# Fitting a helical minibinder to a greasy patch flanked by charges

This site poses a mixed chemical problem: nonpolar side chains that favor burial lie among charged groups and exposed backbone that need water or polar partners. The target is a protein annotated as "RNA signal recognition particle 4.5S RNA", and the binder is a 93-residue minibinder. All structures and effects on binding are computed, so they are plausible estimates rather than measurements.

Target sequence: MDKYIDGFLLCVPKANLETYKKMATHAEGIWREHGALDYREGVADDIDGEGFASFSAAAGAREGEVVVFAWILYPSKEARNSINAKVMSDPRLAEMCCEGVFDVKRMCWGGFATLVGN

Starting binder: GLTPKEAAQLVDAETKFETKKAYLKQYKKDRAEAKVEIDALKAYLDANGDGDVPARVARGRAQNFYGIATFLMHLLRIALKELKKKIATLRAK

A model of the two together, with the target as the first chain:
């Protein structure tokens, strides 16, 4: 079974980035404990190069926001579904609530089958 | 009675409870609106074929939000349950 990826693209107000990092760090621990193979979140540093399509535009970034690109790697799609169900049932997620930290309506989240890099 | 630290903890828990309750109410509303939009766009695409790219993208975005809102509502319900217990314990002192 090929590995599987959840991908995320979102915008975090600069003022909220430290709060977001704390919440994401909690989430990382929970996902890894339930069997995720990798968990990464990157904050935009060198994006939107001249002549390329814009990450900022794709994310819907507004003045004062930073783009976050993140992914979670799973052993398979079946494992991803099982792990996410277990994470959803983990009461420790109550400490991870991110109400008001970023605009959820603009967050992209989706599953990707591995094309290269098993 | 409550110590000054415990009184501050009670106020903090009560404030967090009301904030999270308001967000839960708002996500319930927003998710319901997304469901209406999903269904309307499905009906439109079924009737007119799926060649209207903006309509397909709009439906996909609404579906994505519906899933995310469901997850966040679940988290909020867990948090509210725990805060309710904490508040009850502190008020019983």
């Amino acid at each position: 079974m090929d590995k599987y990826i959840d991908g995320f693209l979102l915008c975090v107000p600069k003022a909220n980035l430290e709060t977001y990092k704390k919440m994401a760090t909690h989430a990382e621990g929970i996902w890894r404990e339930h069997g995720a193979l990798d968990y990464r979140e990157g904050v935009a540093d060198d994006i939107d190069g001249e002549g390329f399509a814009s990450f900022s535009a794709a994310a819907g970034a507004r003045e004062g926001e930073v783009v976050v690109f993140a992914w979670i790697l799973y052993p398979s799609k079946e494992a991803r579904n099982s792990i996410n169900a277990k994470v959803m049932s983990d009461p420790r997620l109550a400490e991870m609530c991110c109400e008001g930290v970023f605009d959820v309506k603009r967050m992209c989240w989706g599953g990707f089958a591995t094309l290269v890099g098993n | 009675g409550l110590t000054p630290k415990e009184a501050a903890q009670l106020v903090d828990a009560e404030t967090k409870f009301e904030t999270k309750k308001a967000y839960l109410k708002q996500y319930k509303k927003d998710r319901a609106e997304a469901k209406v939009e999903i269904d309307a766009l499905k009906a439109y695409l079924d009737a007119n074929g799926d060649g209207d790219v903006p309509a397909r993208v709009a439906r996909g975005r609404a579906q994505n939000f519906y899933g995310i809102a469901t997850f966040l509502m679940h988290l909020l319900r867990i948090a509210l349950k725990e805060l309710k217990k904490k508040i009850a314990t502190l008020r019983a002192k």

Binder helix 1 meets the target's charged E99 and K105, while helix 2 covers its M88, L93, A94, V104, M107 and W109. Every mutation is in the binder, and each mutant is compared with the baseline, the best design so far.

## K20Q

Q: Suppose K20Q is introduced. What happens to binding?

A: Predicted binding falls sharply. K20, on helix 1, forms a salt bridge with target E99, which neutral glutamine cannot reproduce. The mutant has no reliable modelled placement, so its contacts are unknown.

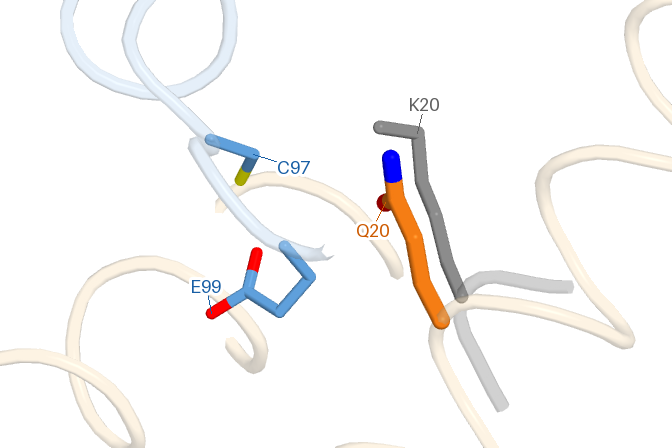
K20Q near target C97 and E99, with the old side chain gray, the new one orange and target residues blue. Here and below, any dashes link polar atoms that lie close in one sampled model; the text goes by what most predictions agree on, which may be fewer bonds.

## N64W and F71L

Q: Do N64W and F71L compromise recognition?

A: Yes, predicted recognition suffers badly. On helix 2, N64 hydrogen-bonds to the backbone of target M107, and F71 rests against target M88 and L93. The mutant does not dock convincingly, and this pair alone cannot show which mutation is responsible.

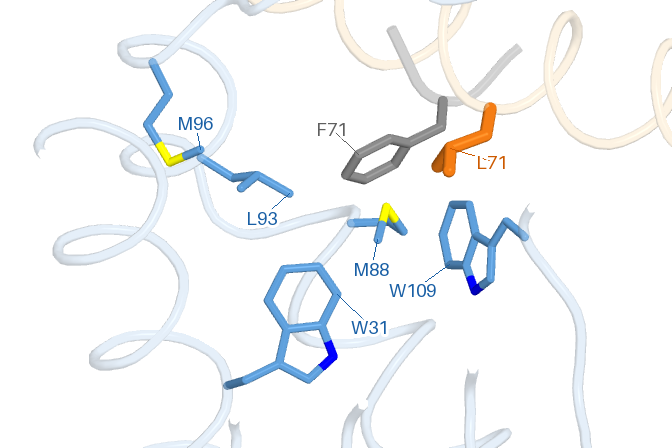
F71L near target M88, L93 and W109.

## H74Q

Q: Would the H74Q mutant lose its grip?

A: No, its modelled grip tightens, making it the baseline. H74 hydrogen-bonds to the backbone of target M88. Glutamine stays against M88 and bonds to target S89, perhaps because its flexible amide suits this polar edge. Binder K20 also gains a bond to the backbone of target C97.

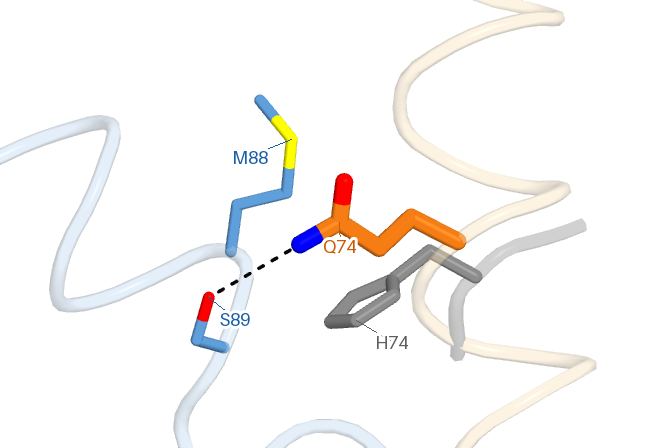
H74Q beside target M88 and S89.

## I78M and E82M

Q: Is the I78M/E82M mutant a worse binder than the baseline?

A: No, it is predicted to be better, and both mutations carry forward. M78 keeps isoleucine's contacts with target S89, P91 and A94 and adds D90. E82 has no lasting partner, whereas M82 reaches target P91 and E95. Wider coverage or less negative charge near E95 could help.

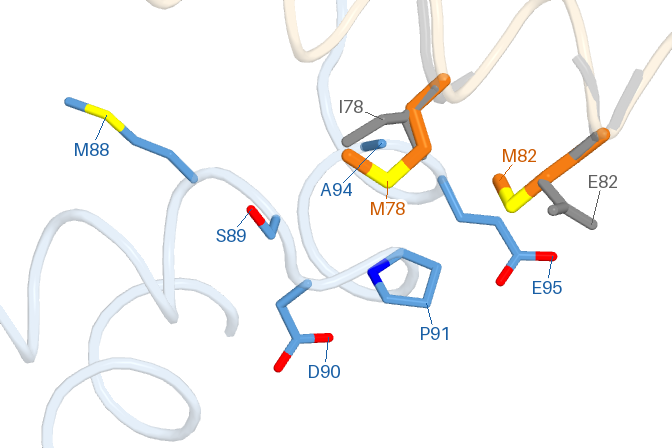
I78M and E82M with target S89, D90, P91, A94 and E95.

## K20R and Y23E

Q: After K20R and Y23E, does binding go down?

A: Yes, computed binding drops steeply. R20 touches target C97 but lacks lysine's salt bridge to E99. Y23 lies against target E99 and G100, and its replacement puts a negative charge beside E99, probably causing repulsion.

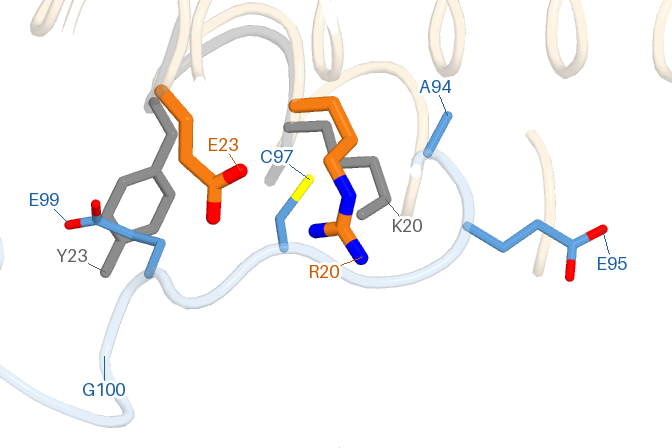
K20R and Y23E near target C97, E99 and G100.

## I68V and F71L

Q: What happens to binding with I68V and F71L?

A: Predicted binding stays about level, so the baseline stands. Position 68 loses target V104 but keeps M107 and W109, while position 71 loses target L93 but keeps M88 and W109. Modest trimming seems tolerable, casting suspicion on N64W in the earlier pair.

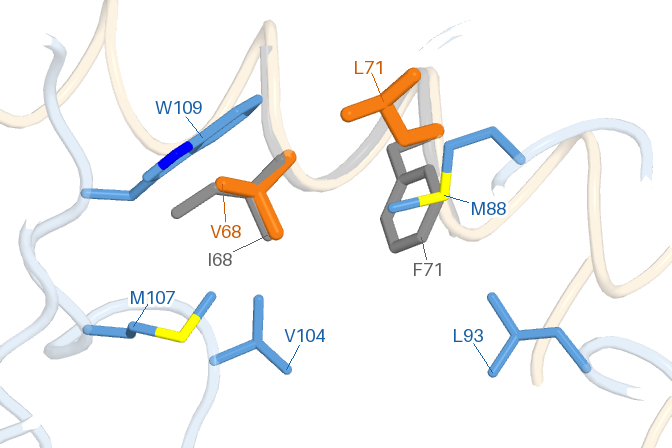
I68V and F71L with target M88, L93, V104, M107 and W109.

## D30S and A79S

Q: Do D30S and A79S impair recognition?

A: Yes, severely, according to the prediction. S30 only grazes target K105, losing aspartate's salt bridge. S79 keeps alanine's contact with target A94 and adds a backbone hydrogen bond. The lost charge pair is a plausible cause, though neither mutation is tested alone.

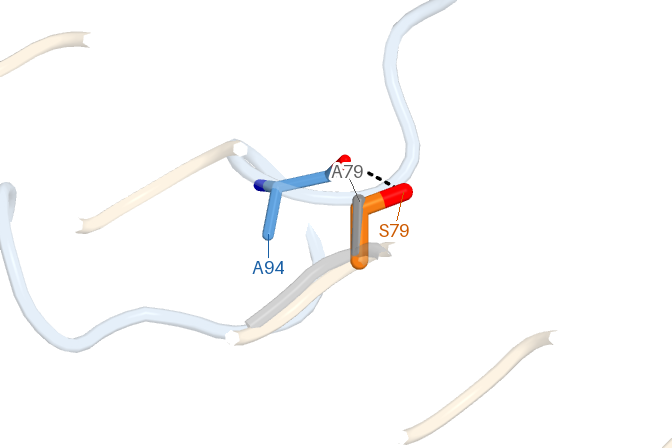
A79S beside target A94.

## L76R and A79G

Q: Would L76R with A79G loosen the binder's hold?

A: Yes, its expected hold is far weaker. R76 turns leucine's contact with target E99 into a salt bridge, but G79 scarcely reaches target A94, and binder Q74 loses its bond to target S89. Glycine may also destabilize the helix.

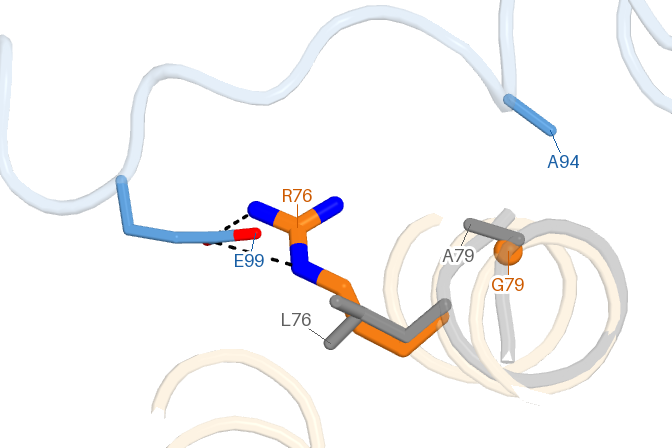
L76R and A79G with target A94 and E99.

## T19N and N64F

Q: Does the T19N/N64F mutant bind less well than the baseline?

A: Yes, it is predicted to be far worse, with no dependable bound arrangement. T19 merely brushes target E99, while N64 in this baseline bonds to the backbone of target W109. Both mutants with an aromatic residue at 64 fare badly, suggesting that a small polar group fits better.

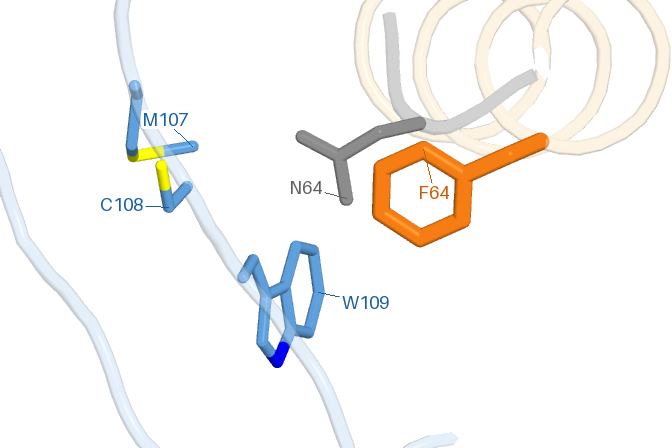
N64F near target M107, C108 and W109.

## K20L and L75G

Q: Does binding fall after K20L and L75G?

A: Yes, predicted binding plunges. Leucine cannot reproduce K20's polar bonds to target C97 and E99, and glycine removes the side chain covering target M88, L93 and A94. Either loss could matter, and the mutant's placement is too uncertain to interpret.

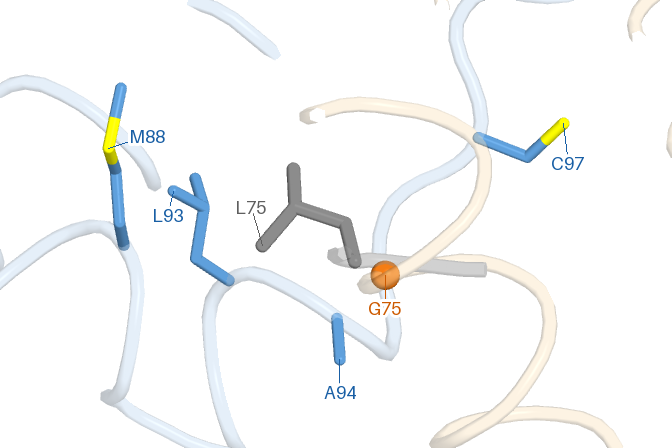
L75G with target M88, L93, A94 and C97.

## F65W

Q: If F65W is introduced, how does binding respond?

A: Computed binding hardly moves, and F65 stays. Either ring lies against target V104 and K105, although with tryptophan, binder I68 loses touch with V104. The larger ring apparently fits without adding anything useful.

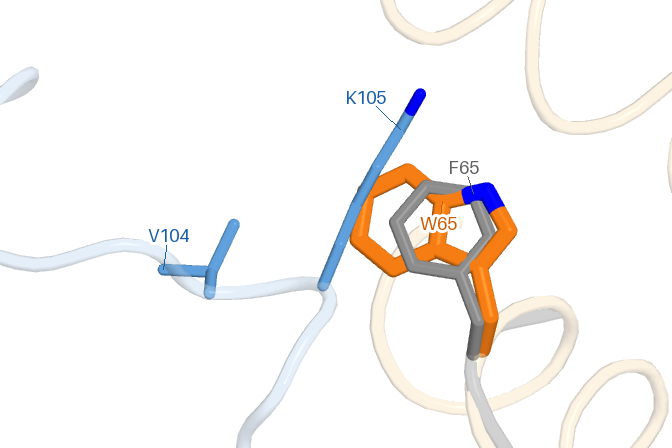
F65W beside target V104 and K105.

## Y23R and L72Y

Q: Is recognition compromised by Y23R and L72Y?

A: Yes, modelled recognition weakens. R23 gains a salt bridge to target E99 but loses G100, while Y72 keeps leucine's contact with target V104 and adds C98 and E99. These contacts do not readily explain the decline.

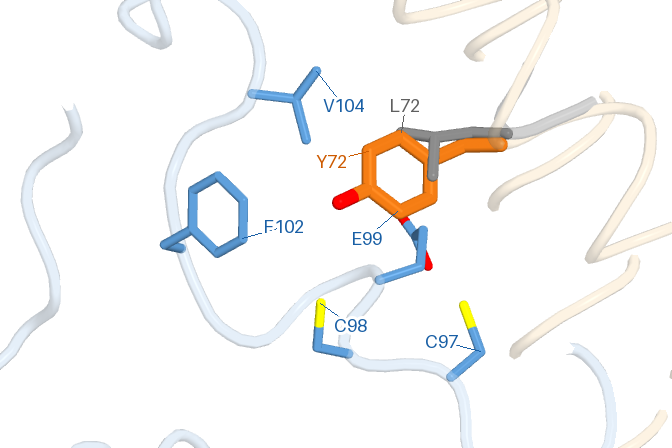
L72Y near target C98, E99 and V104.

## K20R

Q: Would K20R alone cost the binder some grip?

A: Yes, its predicted grip loosens. Arginine preserves the salt bridge to target E99, but the backbone hydrogen bond moves from target C97 to E95. Shape therefore seems to matter here as well as charge.

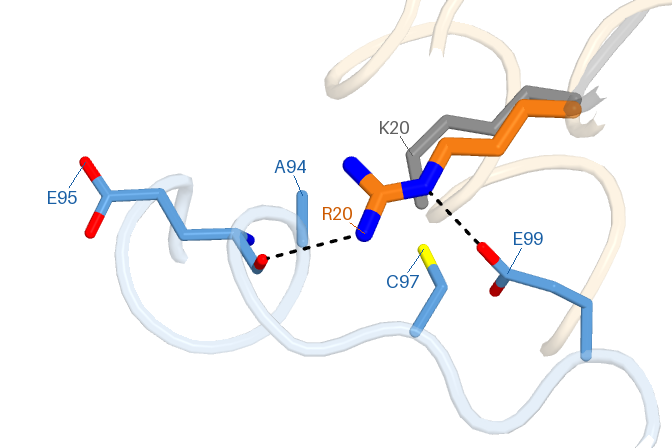
K20R with target E95, C97 and E99.

## I68Y and L75W

Q: Is the I68Y/L75W mutant poorer at binding than the baseline?

A: Yes, far poorer in the prediction, which finds no trustworthy placement. I68 nestles against target V104, M107 and W109, and L75 against target M88, L93 and A94. Large rings may overcrowd either spot.

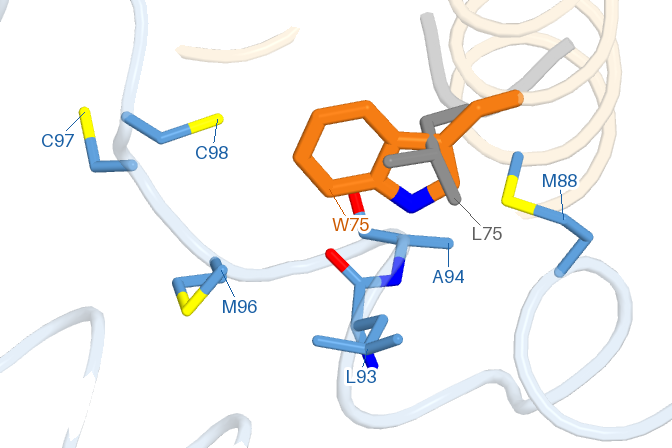
L75W near target M88, L93 and A94.

## F17Y and M78I

Q: Following F17Y and M78I, does binding decline?

A: No, expected binding is about the same, and neither mutation is kept. Position 17 has no stable target contact either way. Restoring isoleucine gives up target D90 but retains S89, P91 and A94, hinting that the earlier gain owes more to E82M.

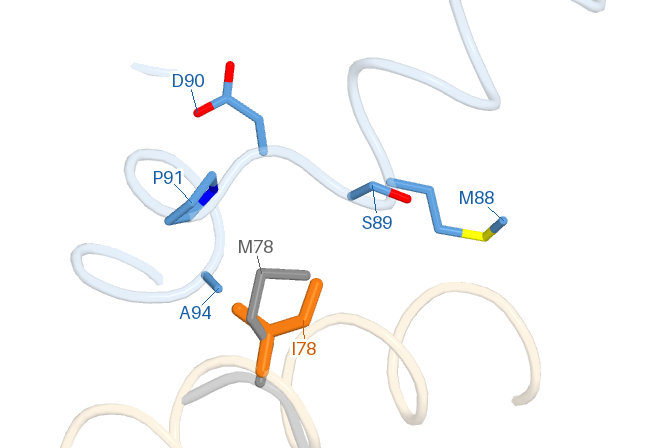
M78I with target S89, D90, P91 and A94.

## M78G

Q: What does introducing M78G do to binding?

A: Predicted binding decreases greatly. Methionine spans target S89, D90, P91 and A94, whereas glycine only skims A94. This spot appears to need a substantial side chain, for coverage, helix stability or both.

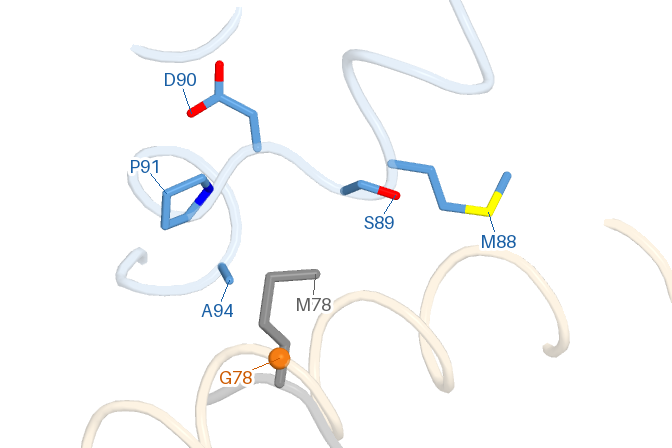
M78G with target S89, D90, P91 and A94.

## T19M and K20R

Q: Do T19M and K20R harm recognition?

A: Yes, computed recognition worsens. M19 loses threonine's marginal contact with target E99. R20 keeps the backbone bond to target C97 but loses the E99 salt bridge. No arginine mutant holds both of these partners, which may explain lysine's advantage.

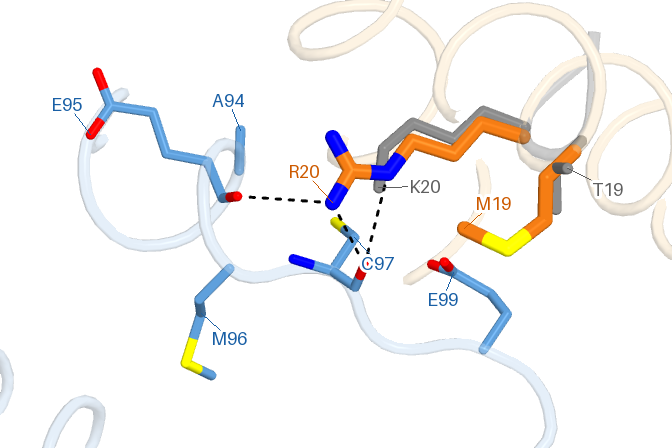
T19M and K20R near target C97 and E99.

## F71N and M78I

Q: Would a mutant carrying F71N and M78I lose its grip?

A: No, its predicted grip tightens, and it becomes the baseline. N71 keeps target M88 and W109 but loses L93, and I78 again gives up target D90. Since M78I makes little difference alongside F17Y, F71N is the likelier contributor, but it is not tested alone and the contacts do not explain the gain.

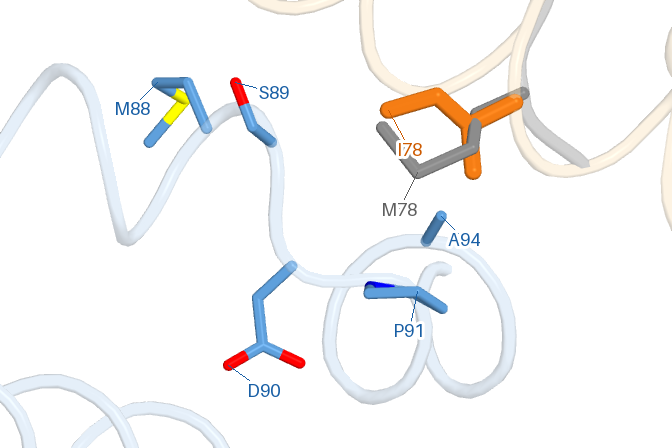
M78I near target M88, S89, D90, P91 and A94.

## What this target wants

The best design overall carries F71N, H74Q and E82M, with position 78 back to isoleucine. Its interface is confidently modelled, and it is predicted to bind far better than the start.

Final binder: GLTPKEAAQLVDAETKFETKKAYLKQYKKDRAEAKVEIDALKAYLDANGDGDVPARVARGRAQNFYGIATNLMQLLRIALKMLKKKIATLRAK

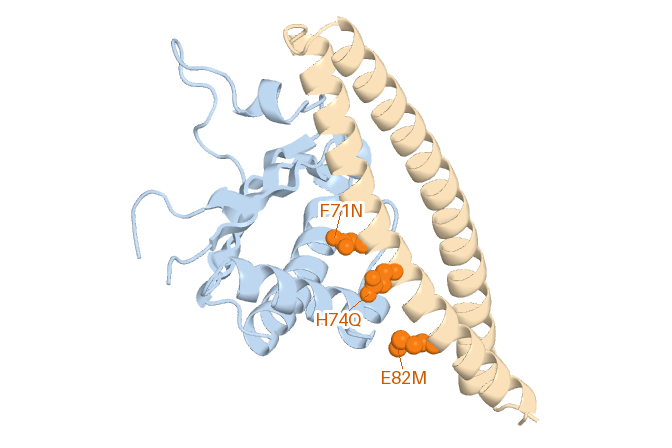
The final complex, with the target pale blue, the binder pale orange and side chains that differ from the start as orange spheres.

On binder helix 1, the predictions favor complementary charges: lysine at 20 for target E99 and the C97 backbone, and probably aspartate at 30 for target K105, with tyrosine retained at binder position 23.

On helix 2, they favor moderate nonpolar side chains at 68, 72, 75 and 78, an aromatic ring at 65, alanine at 79 and methionine at 82. Amides suit binder positions 64 and 74, where they bond to the target's backbone, and asparagine also serves at 71.

The predictions argue against glutamine or arginine at 20 and glycine at 78. Paired mutations suggest, less certainly, avoiding glycine at 75 or 79, large rings at 64, 68 or 75, and a negative charge beside target E99.